Side-chain changes in a minibinder against a DUF559 protein

The target is a bacterial DUF559 domain-containing protein.

Target sequence: MDSVRLNARELRNNMTNQERKLWAMLKNKSFYGFKFRRQYPIGNYIVDFICCSEKIIIEIDGGQHNNSENIEYDEQRTRYLESRGYRVLRFWNSEINENISGVYKKLQQEFKVVDI

Starting binder sequence: NPIRREVKRLIAQVERMLANGDPPKDIIPVLEKLLALMYYADDNTTDPEWIRYLRKYRAKAVLLKIVLE

Predicted structure:
Amino acid sequence: MDSVRLNARELRNNMTNQERKLWAMLKNKSFYGFKFRRQYPIGNYIVDFICCSEKIIIEIDGGQHNNSENIEYDEQRTRYLESRGYRVLRFWNSEINENISGVYKKLQQEFKVVDI
Amino acid sequence: NPIRREVKRLIAQVERMLANGDPPKDIIPVLEKLLALMYYADDNTTDPEWIRYLRKYRAKAVLLKIVLE
């Protein structure tokens, strides 16, 4: 009981494995020299990752839900962020874990960078 | 320029190791050396063609390291 609570608190205080993997790709201008920030406040929301210069937000979505209430909240959140001029990209945890190359390719397309 | 030459040499080395099927445990240290050198080079140049080269190959090297880990 007590060890379960302590582990949950540590997990809330630390990045998830998916967040770490994606951040490894983005941090230190590693993705084509673009500057990303983590846990960035916009209005009443805190976004997972943002590139302010390109106005692109990247969100990691948990893979265990698909109910209608979460979909409506996510749509409202997206509409707000888009009304502020941002483009929101969402990736499932499973995409990051199992297809990081596909995530990379999608980011190349959205940032309009190509391998030459 | 010795930095540019070494960056290009390390890229070629990683490419050869991949083609040879070398295990990740042997490739990752080379990638780490390459990444450190590319960050240093990017911080110490104003050449836009070289910067574009560095940023492209740095992104590819980071992806490769993530995949191999």

Every structure and effect described here is a computed prediction, not a measurement.

What does A59S, in the binder's third helix, do to the starting design?

Prediction: The mutant far outperforms it in silico and becomes the parent sequence, on which further changes are made. Ala59 rests against the target's Tyr32 and Tyr104. Serine keeps those contacts and adds a hydrogen bond to Tyr104, while the binder's Val62 gains contact with target Ser30. The hydroxyl probably helps by supplying a polar partner with very little added bulk.

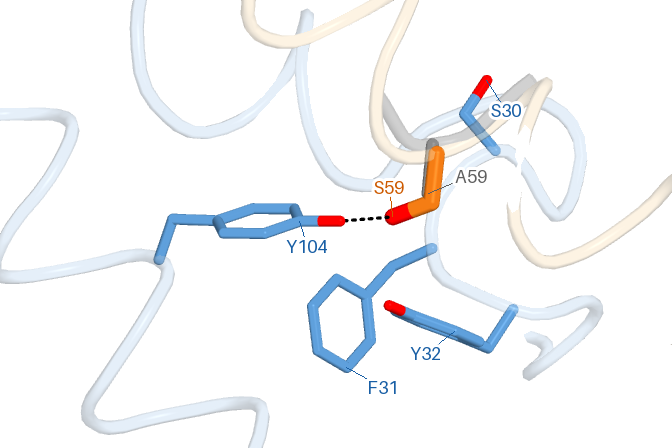
A59S beside target Tyr32 and Tyr104, with the old side chain gray, the new one orange and target residues blue. In every panel, a dashed line is a polar contact in that particular model; some don't hold up in repeat predictions, and the text doesn't count them.

What happens when S59W puts tryptophan at the same position?

Prediction: Binding is expected to be far worse, so Ser59 stays. No reliable bound arrangement emerges, which leaves the new contacts unknown. Tryptophan lacks the hydroxyl that bonded to target Tyr104 and is probably too large for the space beside target Tyr32.

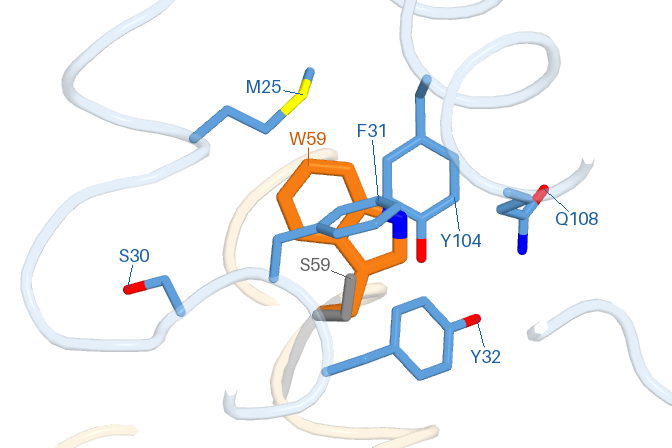
S59W overlaid on the parent pose, near target Phe31, Tyr32 and Tyr104.

How does V62F, a turn further along the helix, fare?

Prediction: It underperforms the parent sequence by a wide margin in silico and is dropped. Val62 lies against the target's Met25 and Ser30, whereas the mutant cannot be placed on the target with confidence. An aromatic ring may overfill a space that suits valine.

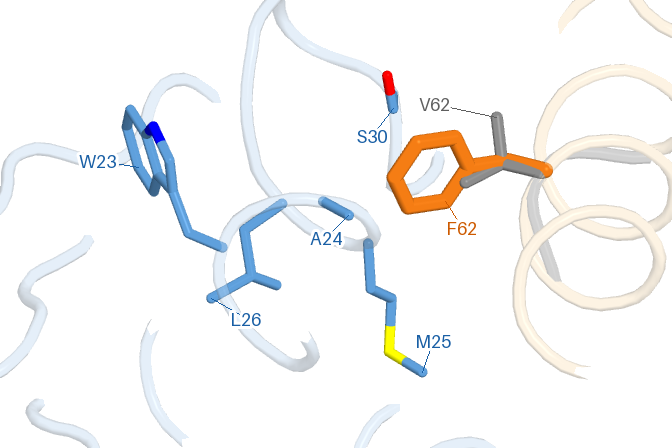
V62F overlaid on the parent pose, near target Ala24, Met25 and Ser30.

What follows from Y57H, also in the third helix?

Prediction: This mutant is predicted to bind better and becomes the parent sequence. Neither tyrosine nor the smaller histidine touches the target consistently here, so the contacts do not explain the gain.

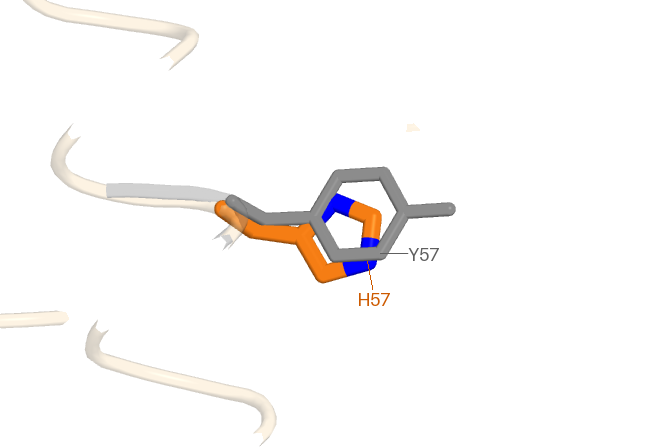
Y57H, with no target residue near enough to draw.

What is the effect of shortening a third-helix side chain with L63V?

Prediction: The mutant underperforms in silico, and leucine is kept. Leu63 reaches both Ile100 and Tyr104 on a target helix, but valine reaches only Tyr104. Losing the hydrophobic contact with Ile100 is the likely cost.

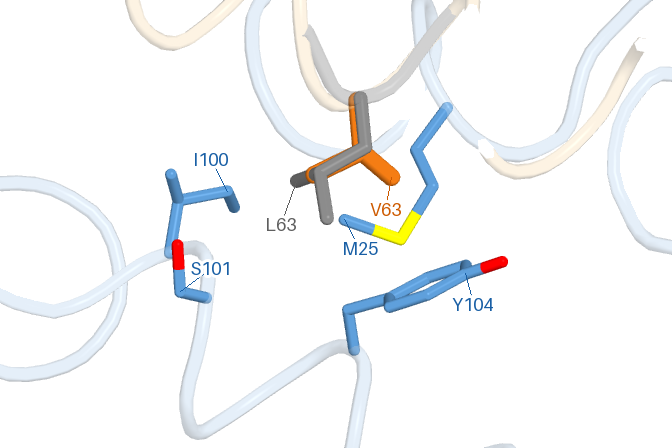
L63V beside target Ile100 and Tyr104.

Does reversing a charge in the first helix with E15K matter?

Prediction: Computed binding is about the same, and the change is not kept. Neither glutamate nor lysine makes a lasting contact with the target, which plausibly explains why the charge makes little difference.

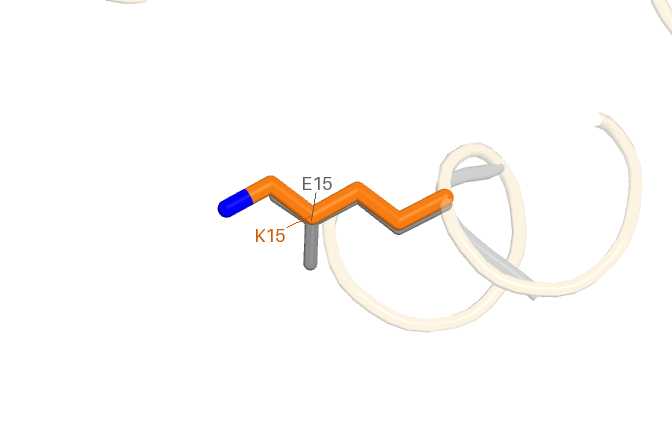
E15K, with no target residue within drawing range.

How does S59F compare with the parent sequence?

Prediction: It is predicted to bind far worse and is set aside. Phenylalanine cannot replace serine's hydrogen bond to target Tyr104, and the mutant's position on the target is uncertain. As with tryptophan, crowding against target Tyr32 and Tyr104 is a reasonable inference.

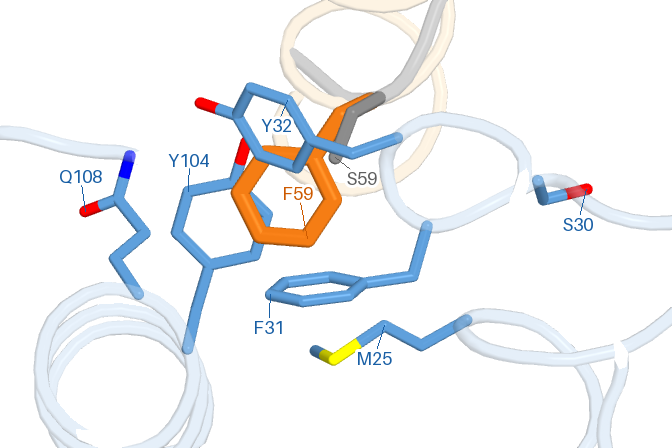
S59F overlaid on the parent pose, near target Phe31, Tyr32 and Tyr104.

What about K60I, at the neighbouring position?

Prediction: In silico the mutant underperforms heavily, so Lys60 remains. Lysine only grazes target Tyr104, and isoleucine yields no dependable model of the complex. So light a contact does not account for the loss. Perhaps a branched, nonpolar residue suits this spot less than a flexible, charged one.

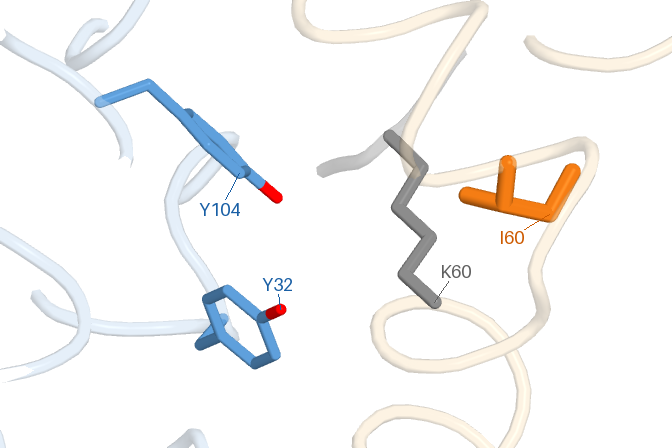
K60I overlaid on the parent pose, near target Tyr32 and Tyr104.

What does an aromatic ring do earlier in the third helix, in R55F?

Prediction: Much worse binding is predicted, and the change is discarded. Arg55 lies against Tyr32 and Gly33 in a target loop, and phenylalanine does too. The contacts alone give no reason, though arginine's charge or flexibility may matter beside this loop.

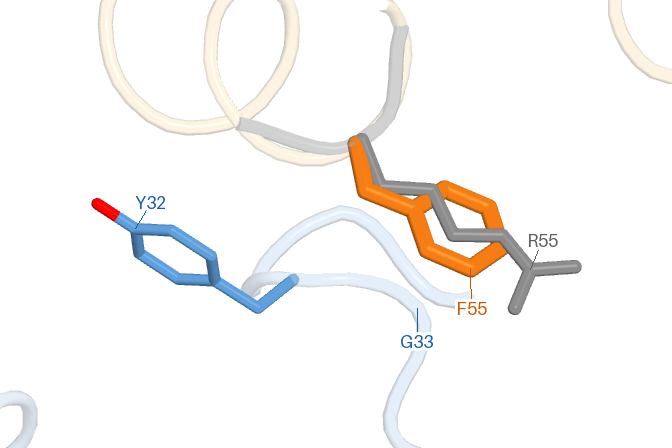
R55F beside target Tyr32 and Gly33.

How does the binder respond to K56T, one residue along?

Prediction: The mutant performs about level with the parent sequence in silico and is not carried forward. Lys56 touches target Tyr32, and threonine keeps that contact while adding target Asp115. The long, positive side chain appears dispensable here.

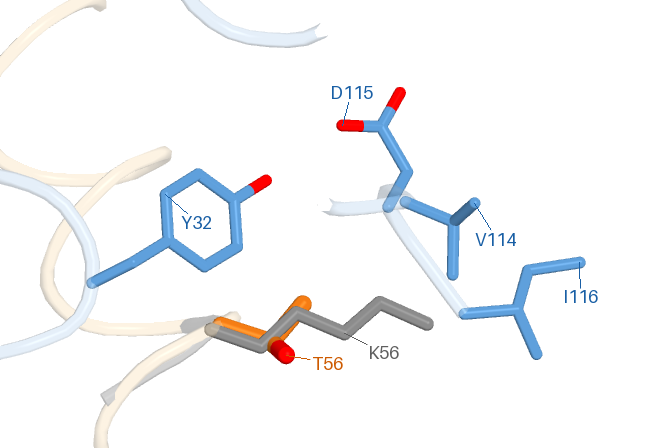
K56T near target Tyr32, Asp115 and Ile116.

What if position 55 is polar but neutral, as in R55Q?

Prediction: The mutant is predicted to bind worse, so Arg55 stays. Glutamine still meets target Tyr32 and Gly33, and it costs less than phenylalanine did. This suggests that a flexible polar side chain partly substitutes for arginine, whose charge or reach may supply the rest.

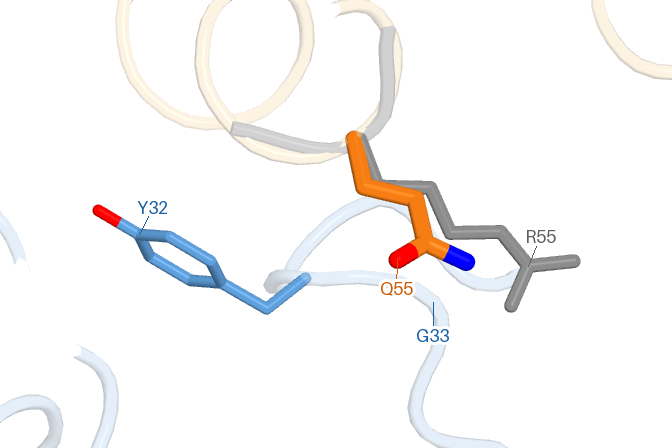
R55Q beside target Tyr32 and Gly33.

What comes of placing an aliphatic side chain at position 59 with S59I?

Prediction: It greatly underperforms in silico, and serine is retained. The hydroxyl that bonded to target Tyr104 is gone, and no trustworthy placement of the binder is found. Together with the aromatic mutants, this suggests that the space by target Tyr32 and Tyr104 admits only small residues.

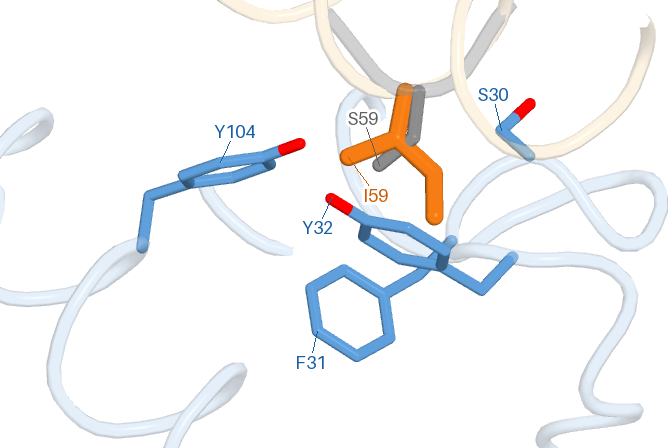
S59I overlaid on the parent pose, near target Tyr32 and Tyr104.

Where does L63Y stand against the parent sequence?

Prediction: Its modelled binding is worse, and Leu63 stays. Tyrosine keeps leucine's contacts with target Ile100 and Tyr104 and adds Ser101. Elsewhere, binder Lys56 gains contact with target Ile116 and a hydrogen bond to its backbone, and binder Ser59 meets target Phe31. However, Ser59 no longer packs against target Tyr104, and binder Ile66 loses target Ile100. The larger ring seems to shift the helix, giving up contacts worth more than those it gains.

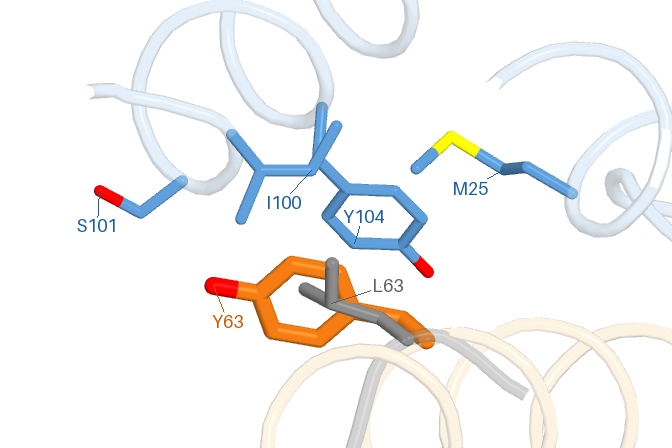
L63Y beside target Ile100, Ser101 and Tyr104.

What does trimming position 56 to a methyl group with K56A do?

Prediction: The mutant outperforms the parent sequence in silico and takes its place. Alanine keeps lysine's contact with target Tyr32 and also meets target Ile116, which binder His57 now touches too. Removing the long side chain may let Ile116 settle against the helix. Threonine did not gain that contact, and alanine is also the better helix former.

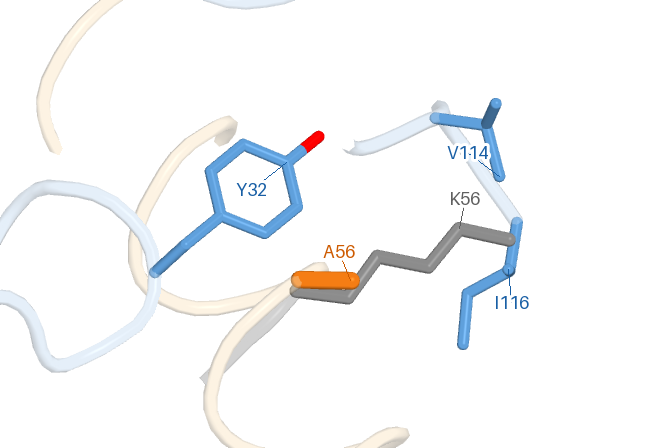
K56A near target Tyr32, Val114 and Ile116.

How does V62L, which adds a single carbon, perform?

Prediction: It is predicted to bind far worse, so valine is kept. Val62 touches target Met25 and Ser30, while leucine retains only Met25. Read alongside V62F, this points to a snug site where shape counts for more than added hydrophobic surface.

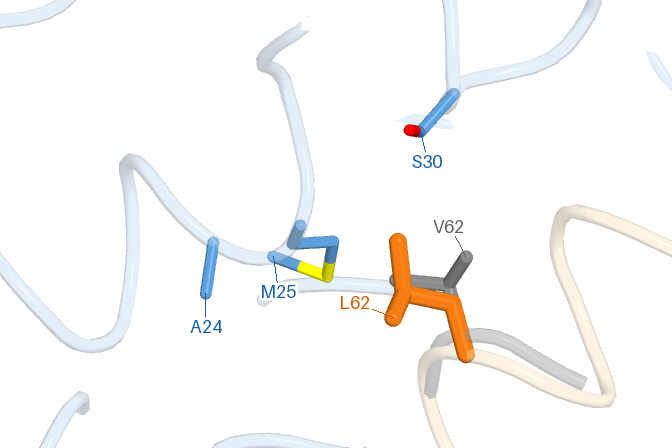
V62L beside target Ala24, Met25 and Ser30.

What results from exchanging one positive residue for another in K60R?

Prediction: Predicted binding is essentially unchanged, and the parent sequence stands. Lys60 only brushes target Tyr104, Asp115 and Ile116. Arg60 rests against Ile116 and forms a hydrogen bond from its own backbone to Tyr104, with no evident benefit. Given the isoleucine result, a long, positive side chain may be what matters.

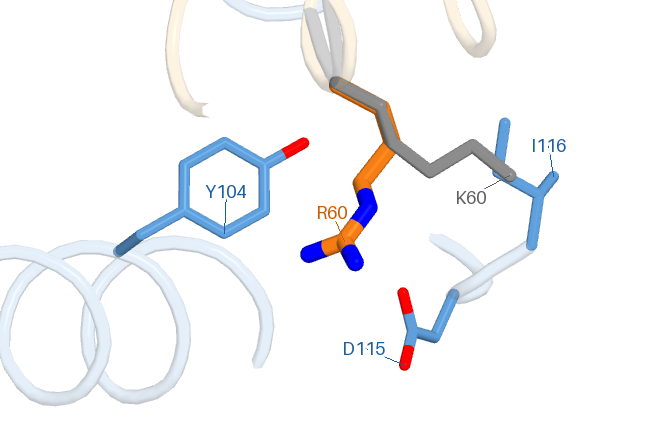
K60R near target Tyr104, Asp115 and Ile116.

The best design overall carries A59S, Y57H and K56A. It is predicted to bind far better than the starting design, and its interface is modelled with confidence.

Final binder sequence: NPIRREVKRLIAQVERMLANGDPPKDIIPVLEKLLALMYYADDNTTDPEWIRYLRAHRSKAVLLKIVLE

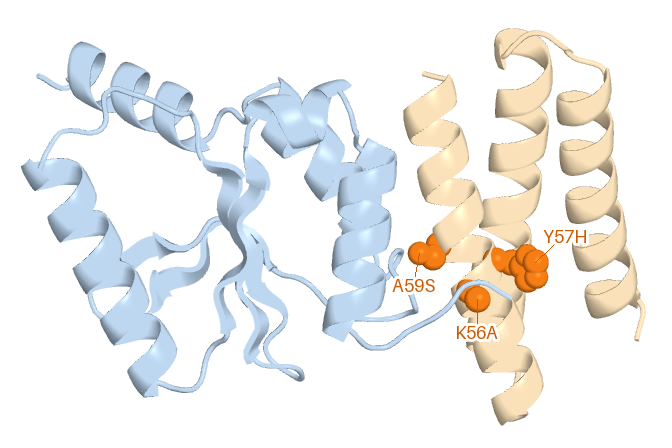
The final complex, with the target pale blue, the binder pale orange and the side chains changed by A59S, Y57H and K56A as orange spheres.

For this target, the predictions favor an interface carried by the binder's third helix, with closely sized side chains. Position 59 does best with a small hydrogen-bonding residue, serine, against target Tyr32 and Tyr104. Position 62 prefers compact valine against target Met25 and Ser30, and position 63 prefers leucine spanning target Ile100 and Tyr104. Arginine is favored at 55 and lysine or arginine at 60. Alanine is favored at 56, where it joins binder Tyr53 and His57 around target Ile116.

Other modelled contacts were not tested by any change. Binder Tyr39 hydrogen bonds to target Ser30 and the Asn28 backbone, binder Arg58 bonds to the backbone of target Lys29, and binder Ile66 lies against target Lys21, Ala24, Met25 and Ile100. The predictions argue against bulky residues at 59, enlarging Val62, valine or tyrosine at 63, isoleucine at 60, and neutral replacements for Arg55.